Target, a DUF433 domain-containing protein from Pseudomonadota: MMSSAIRVQPVPFGVVPCFAGTQVPVKSMFDYLEAGETLDEYLEQYPSVTHTLAIKVLEDSRKSLLTN

Starting antibody Fv, numbered sequentially along each chain: VH: EVQLVESGPALVKPTQTLTLTCSFSGFSLNTPLEQISWIRQPPGKALEWLALIYGSDDPRYITYSSSLKTRLTISKDTSKSQVVLTMTNMDPVDTATYYCARARPESIGGIGQLTLWGRGTLVTVSS VL: QPVLTQPPSASGTPGQRVTISCSGSSSKIRFIEVSWYQQVPGTAPKLLIYGDNKRPSGVPDRFSGSKSATSASLAISGLQSEDEADYYCAAVDFTLGADPVFGGGTKLTVL

Predicted starting complex, target first:
């Protein structure tokens, strides 16, 4: 994990990368977006994930892809 | 052989505290991915998850049912290969078979499943 | 907290195919991994399907799982008398305070 917006955390039945301060796996946001859902629709379903955290994860993912 | 066995009283009076022990063998609860859950099933009714504890000593590695959390405490003694569940203020509606079960995801990032269950122990709360 | 809804009963004759559904209280079940448990009366539950459609070692391939945008399904082909049991779907929705949840269960009768 390279983003400060991500923390590996225990959730029921797993230890997974989550949005910091939450038990929401980061993977869930990418699943929603890849299925054609909007970020706003995602955030309504997972209100513990703030818009700021979601954008930070997206930005850090882009940076990782562009920097090798 | 990997096994889990539940033990505790068969009969409890209303308002008493229930203490259940899950004794396990053939594995240890000393890695952060290994976990033991408690699940109950009232006679003729659906399964209900109660609590879980992982091998880590970090308090974040314990989770309780949101509706029952004020009544539940889960702990472990890895040297004895035991997990203990305590449930306070028992009521006749808490009459159920209580199971312990193990889950272990293969890696960080994976979700585990309850692959191994004890046989269960029936706890009756008198009316 | 999601509610997983199953039909209370299902039936079939030996050799037939039976499908048991599991629907969530929200239309987002497509993003939540579903597992299935078999419980023969008087015994502990046994994991049958995980990750929506994967079988643990030792589960016959006549048991299969699938998921659509709105529901998950367990299918049993080549129905046998020993398949008479209760079947539970289970899932975790990762919101703050959400619990692991089981469906209400489906009693399968083999006629």
């Amino acid at each position: 994990m390279m983003s400060s917006a991500i923390r590996v955390q225990p959730v029921p039945f797993g230890v997974v990368p989550c949005f910091a301060g939450t038990q929401v796996p980061v993977k869930s946001m990418f699943d929603y977006l890849e299925a054609g859902e909007t970020l706003d629709e995602y955030l309504e379903q997972y209100p513990s994930v703030t818009h700021t955290l979601a954008i930070k994860v997206l930005e850090d993912s882009r940076k990782s892809l562009l920097t090798n | 052989e990997v096994q889990l066995v539940e033990s505790g009283p068969a009969l409890v009076k209303p308002t008493q505290t229930l203490t259940l022990t899950c004794s396990f063998s053939g594995f240890s609860l000393n890695t952060p991915l290994e976990q033991i859950s408690w699940i109950r099933q009232p006679p003729g009714k659906a399964l209900e998850w109660l609590a879980l504890i992982y091998g880590s000593d970090d308090p974040r590695y314990i989770t309780y049912s949101s509706s029952l959390k004020t009544r539940l405490t889960i702990s472990k003694d890895t040297s004895k290969s035991q997990v203990v569940l305590t449930m306070t203020n028992m009521d006749p509606v808490d009459t159920a078979t209580y199971y312990c079960a193990r889950a272990r995801p293969e890696s960080i990032g994976g979700i585990g499943q309850l692959t191994l269950w004890g046989r269960g122990t029936l706890v009756t709360v008198s009316s | 907290q999601p509610v997983l809804t199953q039909p209370p009963s299902a039936s079939g004759t030996p050799g037939q195919r039976v499908t048991i559904s599991c629907s969530g209280s929200s239309s987002k079940i497509r993003f939540i991994e579903v597992s299935w448990y078999q419980q023969v009366p008087g015994t502990a539950p046994k994991l049958l399907i995980y990750g929506d459609n994967k079988r643990p070692s030792g589960v016959p391939d006549r048991f299969s799982g699938s998921k659509s945008a709105t529901s998950a399904s367990l299918a049993i082909s080549g129905l046998q008398s020993e398949d008479e049991a209760d079947y539970y779907c289970a899932a975790v929705d990762f919101t703050l305070g959400a619990d692991p949840v089981f469906g209400g269960g489906t009693k399968l009768t083999v006629l």

All structures and binding effects described here are computed, and however plausible, none has been measured.

## Candidate 1

The light chain receives R to S at position 30 and F to L at position 94, and the predicted effect is negative. In the starting design, R30 in CDR-L1 forms a salt bridge with target E37, while F94 in CDR-L3 lies against target V11 and P25. Serine cannot supply the charge, and leucine lacks the flat ring. The candidate yields no reliable pose, and either swap could be responsible. The starting design remains the incumbent.

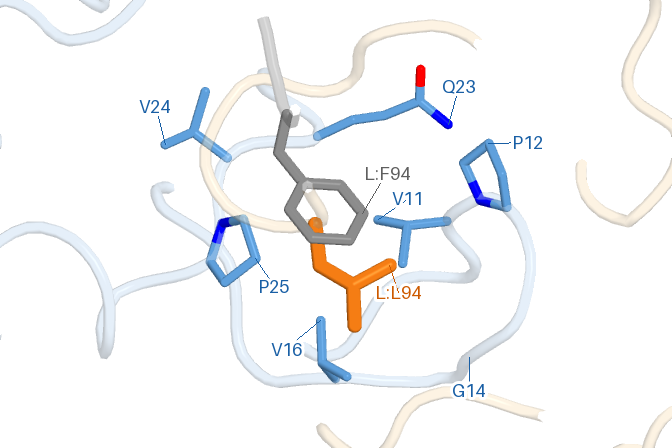
Light F to L at position 94, laid onto the earlier pose near target V11, V24 and P25, with the old side chain gray, the new one orange and target residues blue. Each close-up shows one of several predicted models, with close polar atoms joined by dashes; a bond that most other predictions lack is treated as absent in the text.

## Candidate 2

Two CDR-H3 swaps, A to G at heavy position 103 and L to R at heavy position 114, are expected to hurt badly. Both original side chains contact target F13. Glycine removes a methyl group and arginine brings a charge beside the aromatic ring, so either might spoil its nonpolar surroundings. The complex cannot be modelled with confidence, and the pair is dropped.

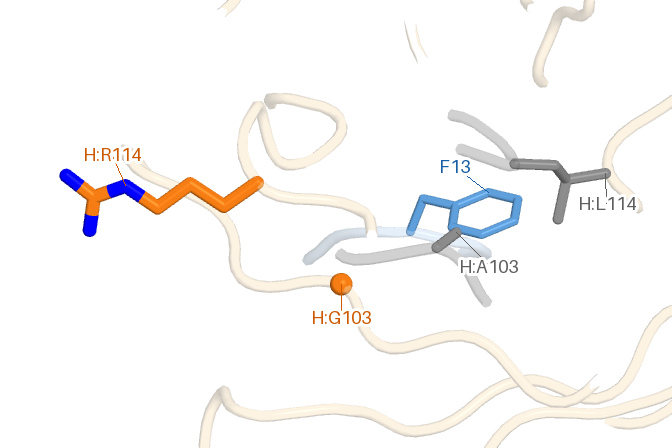
Heavy A to G at position 103 and L to R at position 114, with target F13.

## Candidate 3

R to N at heavy position 60, together with K to F at light position 28, is predicted to be beneficial. Heavy R60 in CDR-H2 sits close to the like charge of target R7, whereas the uncharged asparagine only grazes target P10. In CDR-L1, K28 lies against target Y32 and Q45, but the phenylalanine just brushes Y32. Since neither new residue makes much contact, relief of charge repulsion is a plausible explanation, although the swaps are not tested apart. This candidate becomes the incumbent.

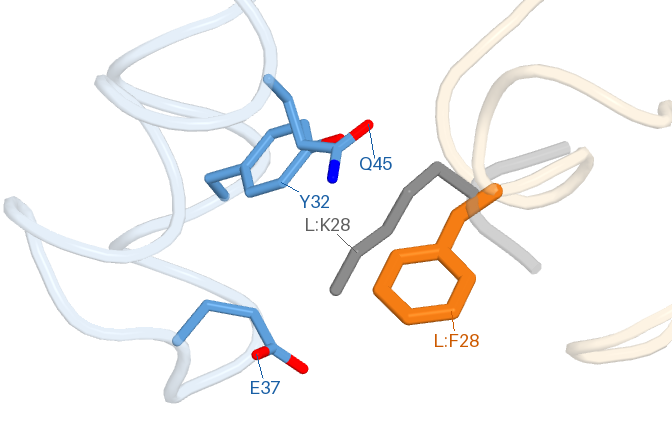
Light K to F at position 28, with target Y32, E37 and Q45.

## Candidate 4

In heavy CDR-H3, P to L at position 105 and G to Y at position 112 are computed to be strongly unfavorable. In the incumbent, P105 lightly contacts target F13 and G14, and G112 shares a backbone hydrogen bond with F13. No dependable pose emerges after the swaps. A tyrosine may crowd this close approach, or losing the proline may alter the loop. Neither swap is kept.

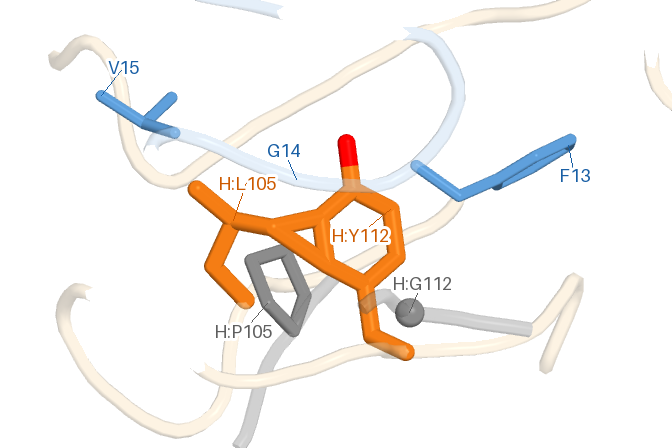
Heavy G to Y at position 112 and P to L at position 105, with target F13, G14 and V15.

## Candidate 5

A single swap, P to V at light position 100, is expected to help. This CDR-L3 residue contacts target P12 and F13 both before and after, and heavy Q35 now gains a hydrogen bond to the F13 backbone. Valine stays nonpolar while releasing the backbone constraint of proline, which may let this target loop settle better between the two chains. The swap is carried forward.

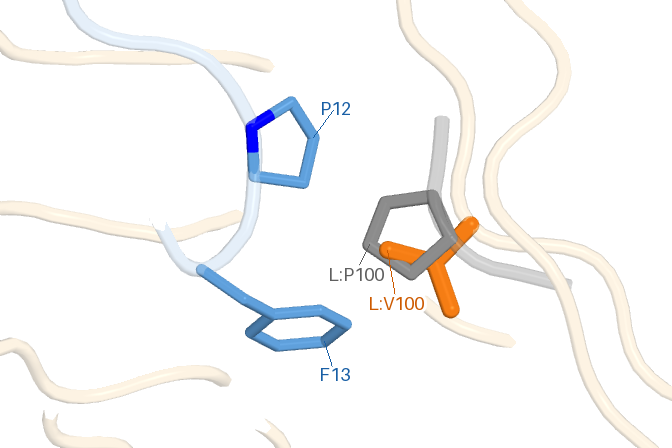
Light P to V at position 100, with target P12 and F13.

## Candidate 6

The heavy chain takes N to L at position 60 and I to A at position 111, a combination predicted to be neutral. Leucine rests against target P10, which the asparagine only skims, while alanine in CDR-H3 gives up most of the isoleucine's contact with target F13. The gain and loss may cancel, or both may be minor. The incumbent stands.

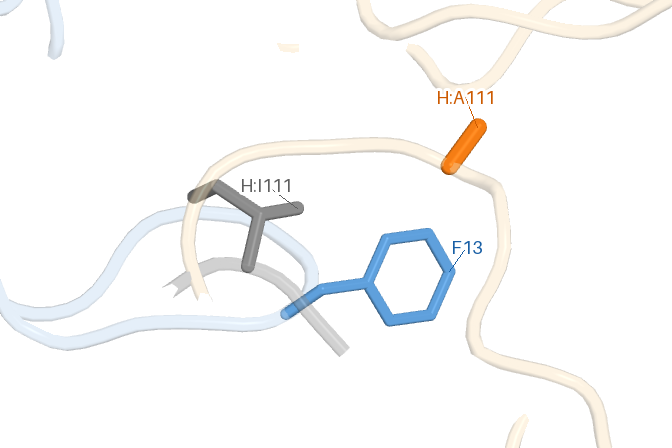
Heavy I to A at position 111 beside target F13, with the old binder laid onto the new pose.

## Candidate 7

With Q to D at heavy position 35 and F to I at light position 94, the predicted effect is strongly negative. Heavy Q35 in CDR-H1 touches target F13 and hydrogen bonds to its backbone, and aspartate is shorter, charged and has no side-chain donor. Isoleucine replaces the ring covering target V11 and P25 with a smaller, branched group. No trustworthy pose is available to separate these effects, and the candidate is discarded.

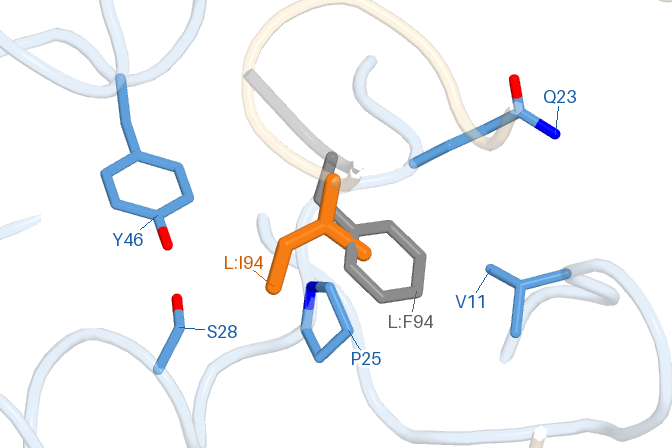
Light F to I at position 94, with target V11, Q23, P25, S28 and Y46.

## Candidate 8

L to I at heavy position 33 and G to M at heavy position 109 are predicted to be deleterious. L33 in CDR-H1 leans on target V15, but isoleucine holds no steady contact. G109 in CDR-H3 makes a backbone hydrogen bond with the same V15, whereas methionine merely brushes target V16. Light V92 also loses contact with target F13. The pair appears to loosen the hold on the V15 strand and is not retained.

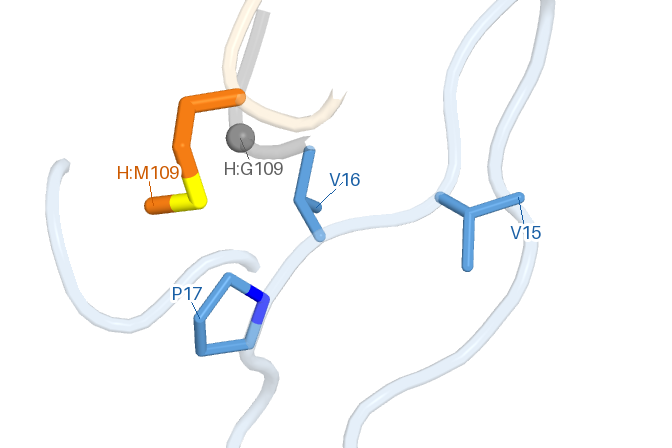
Heavy G to M at position 109, with target V15, V16 and P17.

## Candidate 9

Heavy P to G at position 105 and G to S at position 112 are expected to make little difference. The proline's slight contact with target F13 and G14 disappears, and the serine only grazes F13, without the glycine's backbone hydrogen bond. Neither that bond nor the proline seems indispensable, which suggests that added bulk is the difficulty in candidate 4. The incumbent is unchanged.

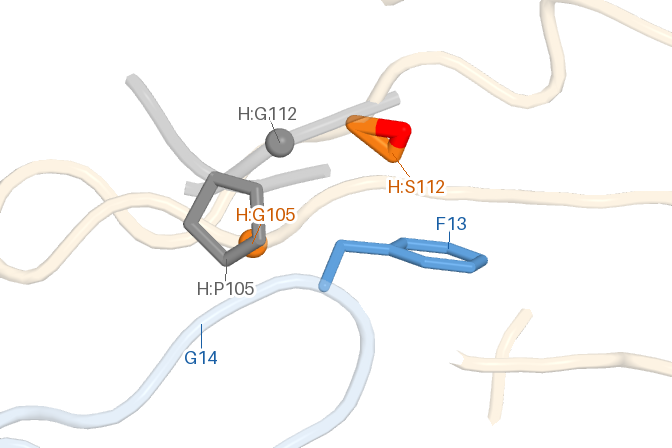
Heavy G to S at position 112 and P to G at position 105, with target F13 and G14.

## Candidate 10

G to I at heavy position 110 and E to D at light position 33 are computed to be favorable. Heavy position 110 in CDR-H3 skims target F13 through V16 with either residue, and light position 33 in CDR-L1 has no steady target contact in either form. Heavy I111, however, gains contact with target V11. Replacing a flexible glycine may reshape the loop, but the direct contacts explain neither swap's role. Both enter the incumbent.

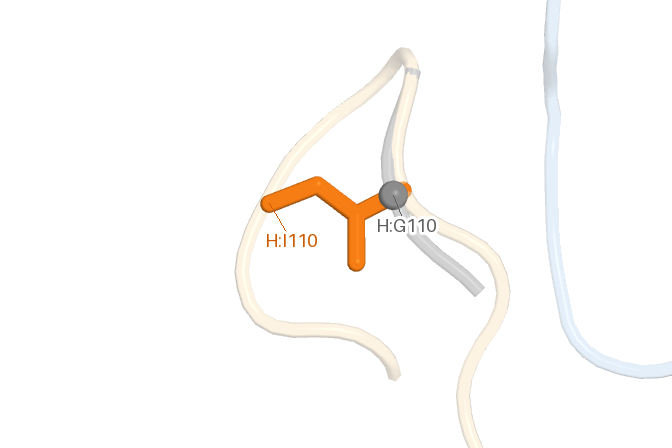
Heavy G to I at position 110, with no target residue close enough to be drawn.

## Candidate 11

F to Y at light position 28 is predicted to be neutral. The phenylalanine has no steady target contact in the incumbent. Tyrosine reaches target Y32 and Q45 only faintly, and light T95 picks up contact with Q45. An extra hydroxyl at this edge of the interface appears to add little, so phenylalanine stays.

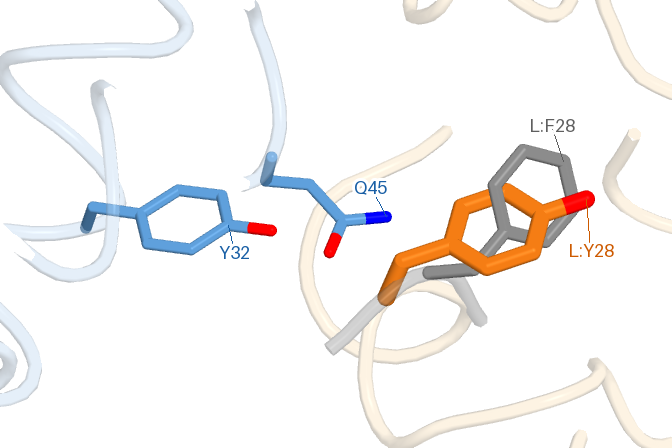
Light F to Y at position 28, with target Y32 and Q45.

## Candidate 12

For Q to D at heavy position 35 combined with T to P at light position 95, the predicted effect is negligible. Aspartate still touches target F13 but loses the hydrogen bond to its backbone, and proline preserves the threonine's contact with target Y46. Heavy Y54 and I111 gain contacts with target G14 and V16, respectively. Tolerance of aspartate here points to light position 94 as the likelier problem in candidate 7, though the backgrounds differ. The incumbent is retained.

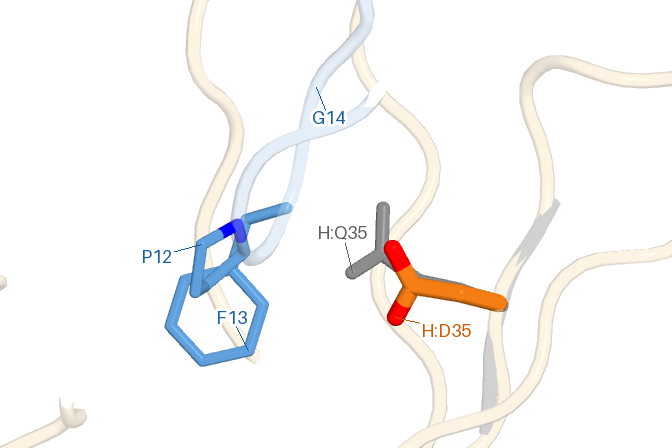
Heavy Q to D at position 35, with target P12, F13 and G14.

## Candidate 13

P to V at heavy position 105 and L to F at heavy position 114 are expected neither to help nor to hurt. Both positions now contact target F13 in the incumbent, and both replacements do too. Heavy I110 gains target V11 and V16, and light F94 gains Y46. Against this, heavy L33 loses V15, L52 loses F13, and Q35 loses its hydrogen bond. These nonpolar swaps seem only to redistribute the packing and are not adopted.

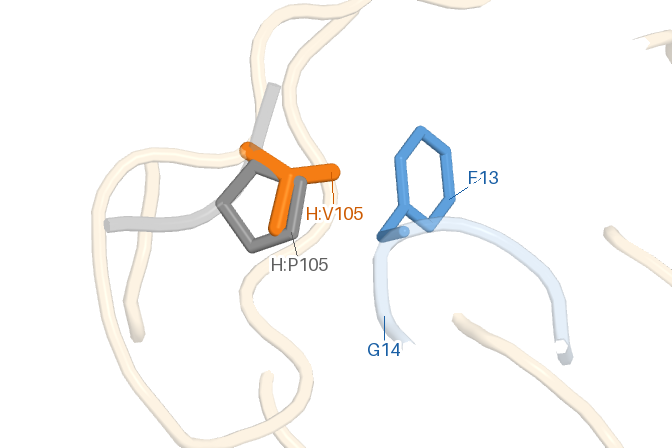
Heavy P to V at position 105, with target F13 and G14.

## Candidate 14

On its own, F to G at light position 94 is predicted to be highly deleterious. The ring's contacts with target V11 and P25 give way to faint ones with V24 and Y46. The disturbance reaches the heavy chain, where Q35 loses its hydrogen bond, L52 loses target F13, and I111 trades V11 for V16. The ring thus appears to help seat the whole target, consistent with candidates 1 and 7. Phenylalanine is kept.

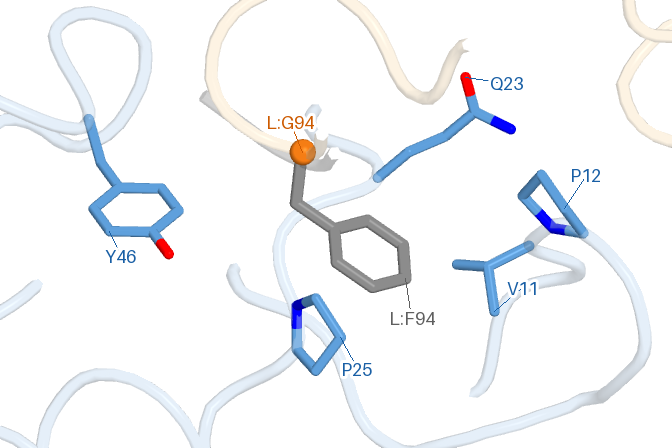
Light F to G at position 94, with target V11, P12, Q23, P25 and Y46.

## Candidate 15

The pairing of L to R at heavy position 114 with S to T at light position 27 is computed to be very unfavorable. Unlike leucine, arginine makes no steady contact with target F13. In CDR-L1, the serine's contact with target Q45 becomes a glancing one with Y32 and Q45. Heavy I108 gains target V16, but heavy L33 loses V15, L52 loses F13, and Q35 loses its hydrogen bond. Arginine, shared with candidate 2, is the likelier cause, although it is never tested alone. Both swaps are dropped.

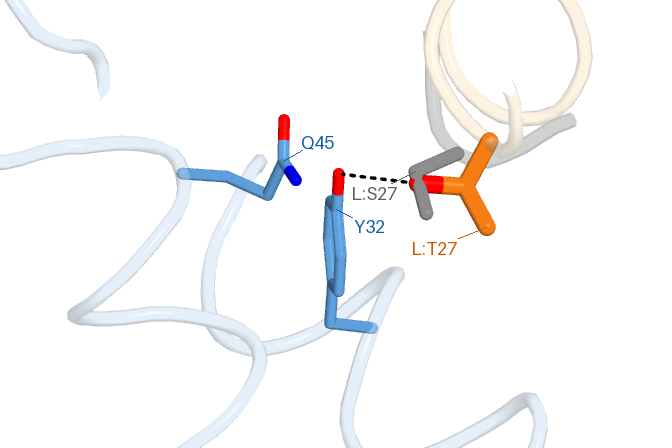
Light S to T at position 27, with target Y32 and Q45.

## Candidate 16

Q to L at heavy position 35 and T to S at light position 95 are expected to hurt. Leucine keeps contact with target F13 but cannot form the glutamine's hydrogen bond, while serine still meets target Y46. Heavy Y54 gains target G14, but heavy P105 loses F13 and I111 loses V11. Candidate 12 lacks the same hydrogen bond at no evident cost, so the weakened CDR-H3 packing may matter more. The incumbent holds.

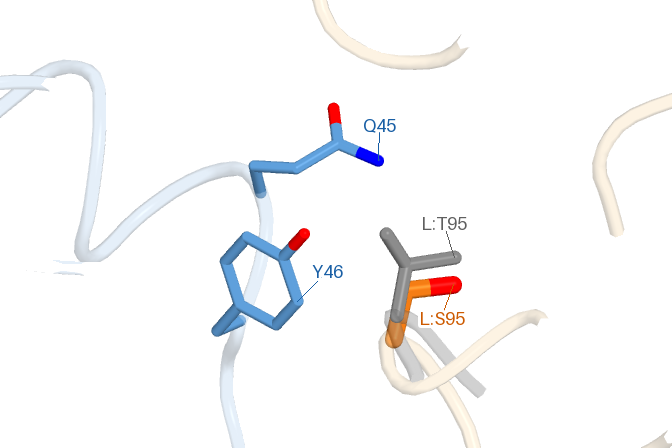
Light T to S at position 95, with target Q45 and Y46.

## Candidate 17

Heavy G to F at position 112 and L to S at position 114 are computed to be unfavorable. Phenylalanine exchanges the glycine's backbone hydrogen bond for packing against target F13, while serine retains only a trace of the leucine's contact with that ring. Light T95 gains target Q45, and heavy I111 loses V11. Bulk at 112, polarity at 114 or both could account for the result, and the swaps are not kept.

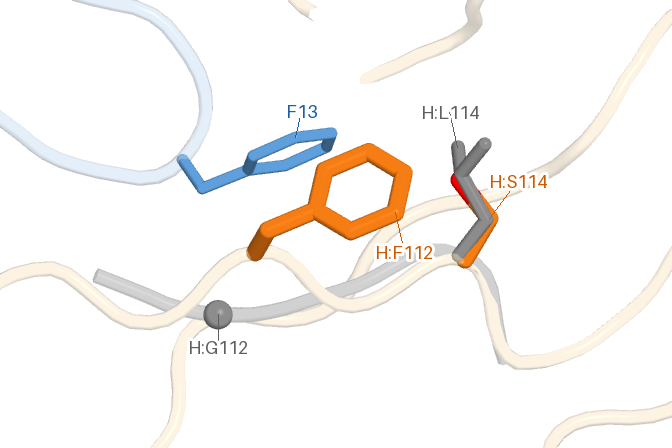
Heavy G to F at position 112 and L to S at position 114 beside target F13, with the old binder laid onto the new pose.

## Final design and target preferences

The best design overall is candidate 10, which has a confidently modelled interface and is predicted to bind far better than the start. It carries R to N at position 60 and G to I at position 110 in the heavy chain. Its light chain has K to F at position 28, E to D at position 33 and P to V at position 100.

Final sequence: VH: EVQLVESGPALVKPTQTLTLTCSFSGFSLNTPLEQISWIRQPPGKALEWLALIYGSDDPNYITYSSSLKTRLTISKDTSKSQVVLTMTNMDPVDTATYYCARARPESIGIIGQLTLWGRGTLVTVSS VL: QPVLTQPPSASGTPGQRVTISCSGSSSFIRFIDVSWYQQVPGTAPKLLIYGDNKRPSGVPDRFSGSKSATSASLAISGLQSEDEADYYCAAVDFTLGADVVFGGGTKLTVL

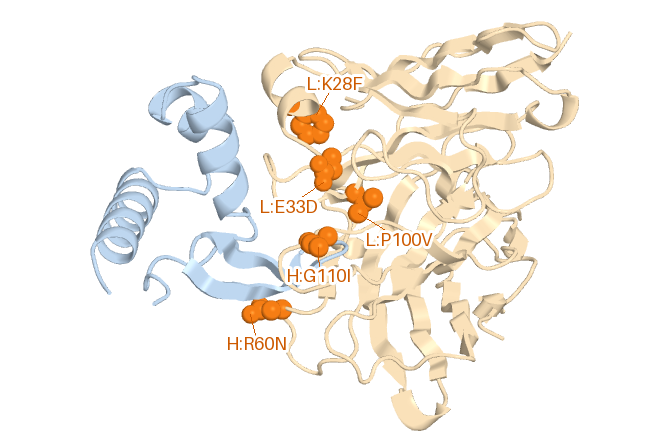
The whole final complex, with the target pale blue, the binder pale orange and the side chains that differ from the start as orange spheres.

The predictions favor a largely nonpolar pocket around target P12 and F13, formed by heavy L52, A103, P105 and L114 and light V92 and V100. Valine is preferred over proline at light 100. Heavy 114 appears to need a sizeable hydrophobic side chain, such as leucine or phenylalanine. Light F94, covering target V11 and P25, has the clearest individual support for being left intact.

The favored design also hydrogen bonds to the target's backbone from V11 to V15 through heavy Q35, Y54, G109 and G112, although the bonds from Q35 and G112 can be spared in some combinations. Heavy L33 covers target V15. On the light side, R30 pairs with target E37 and F31 lies across D31, Y32, A35 and E37, though neither is tested alone.

The predictions argue against removing the ring at light 94. With less certainty, because the swaps come in pairs, they also disfavor charged or small polar residues at heavy 114, bulky residues at heavy 109 and 112, and a positive charge at heavy 60 facing target R7.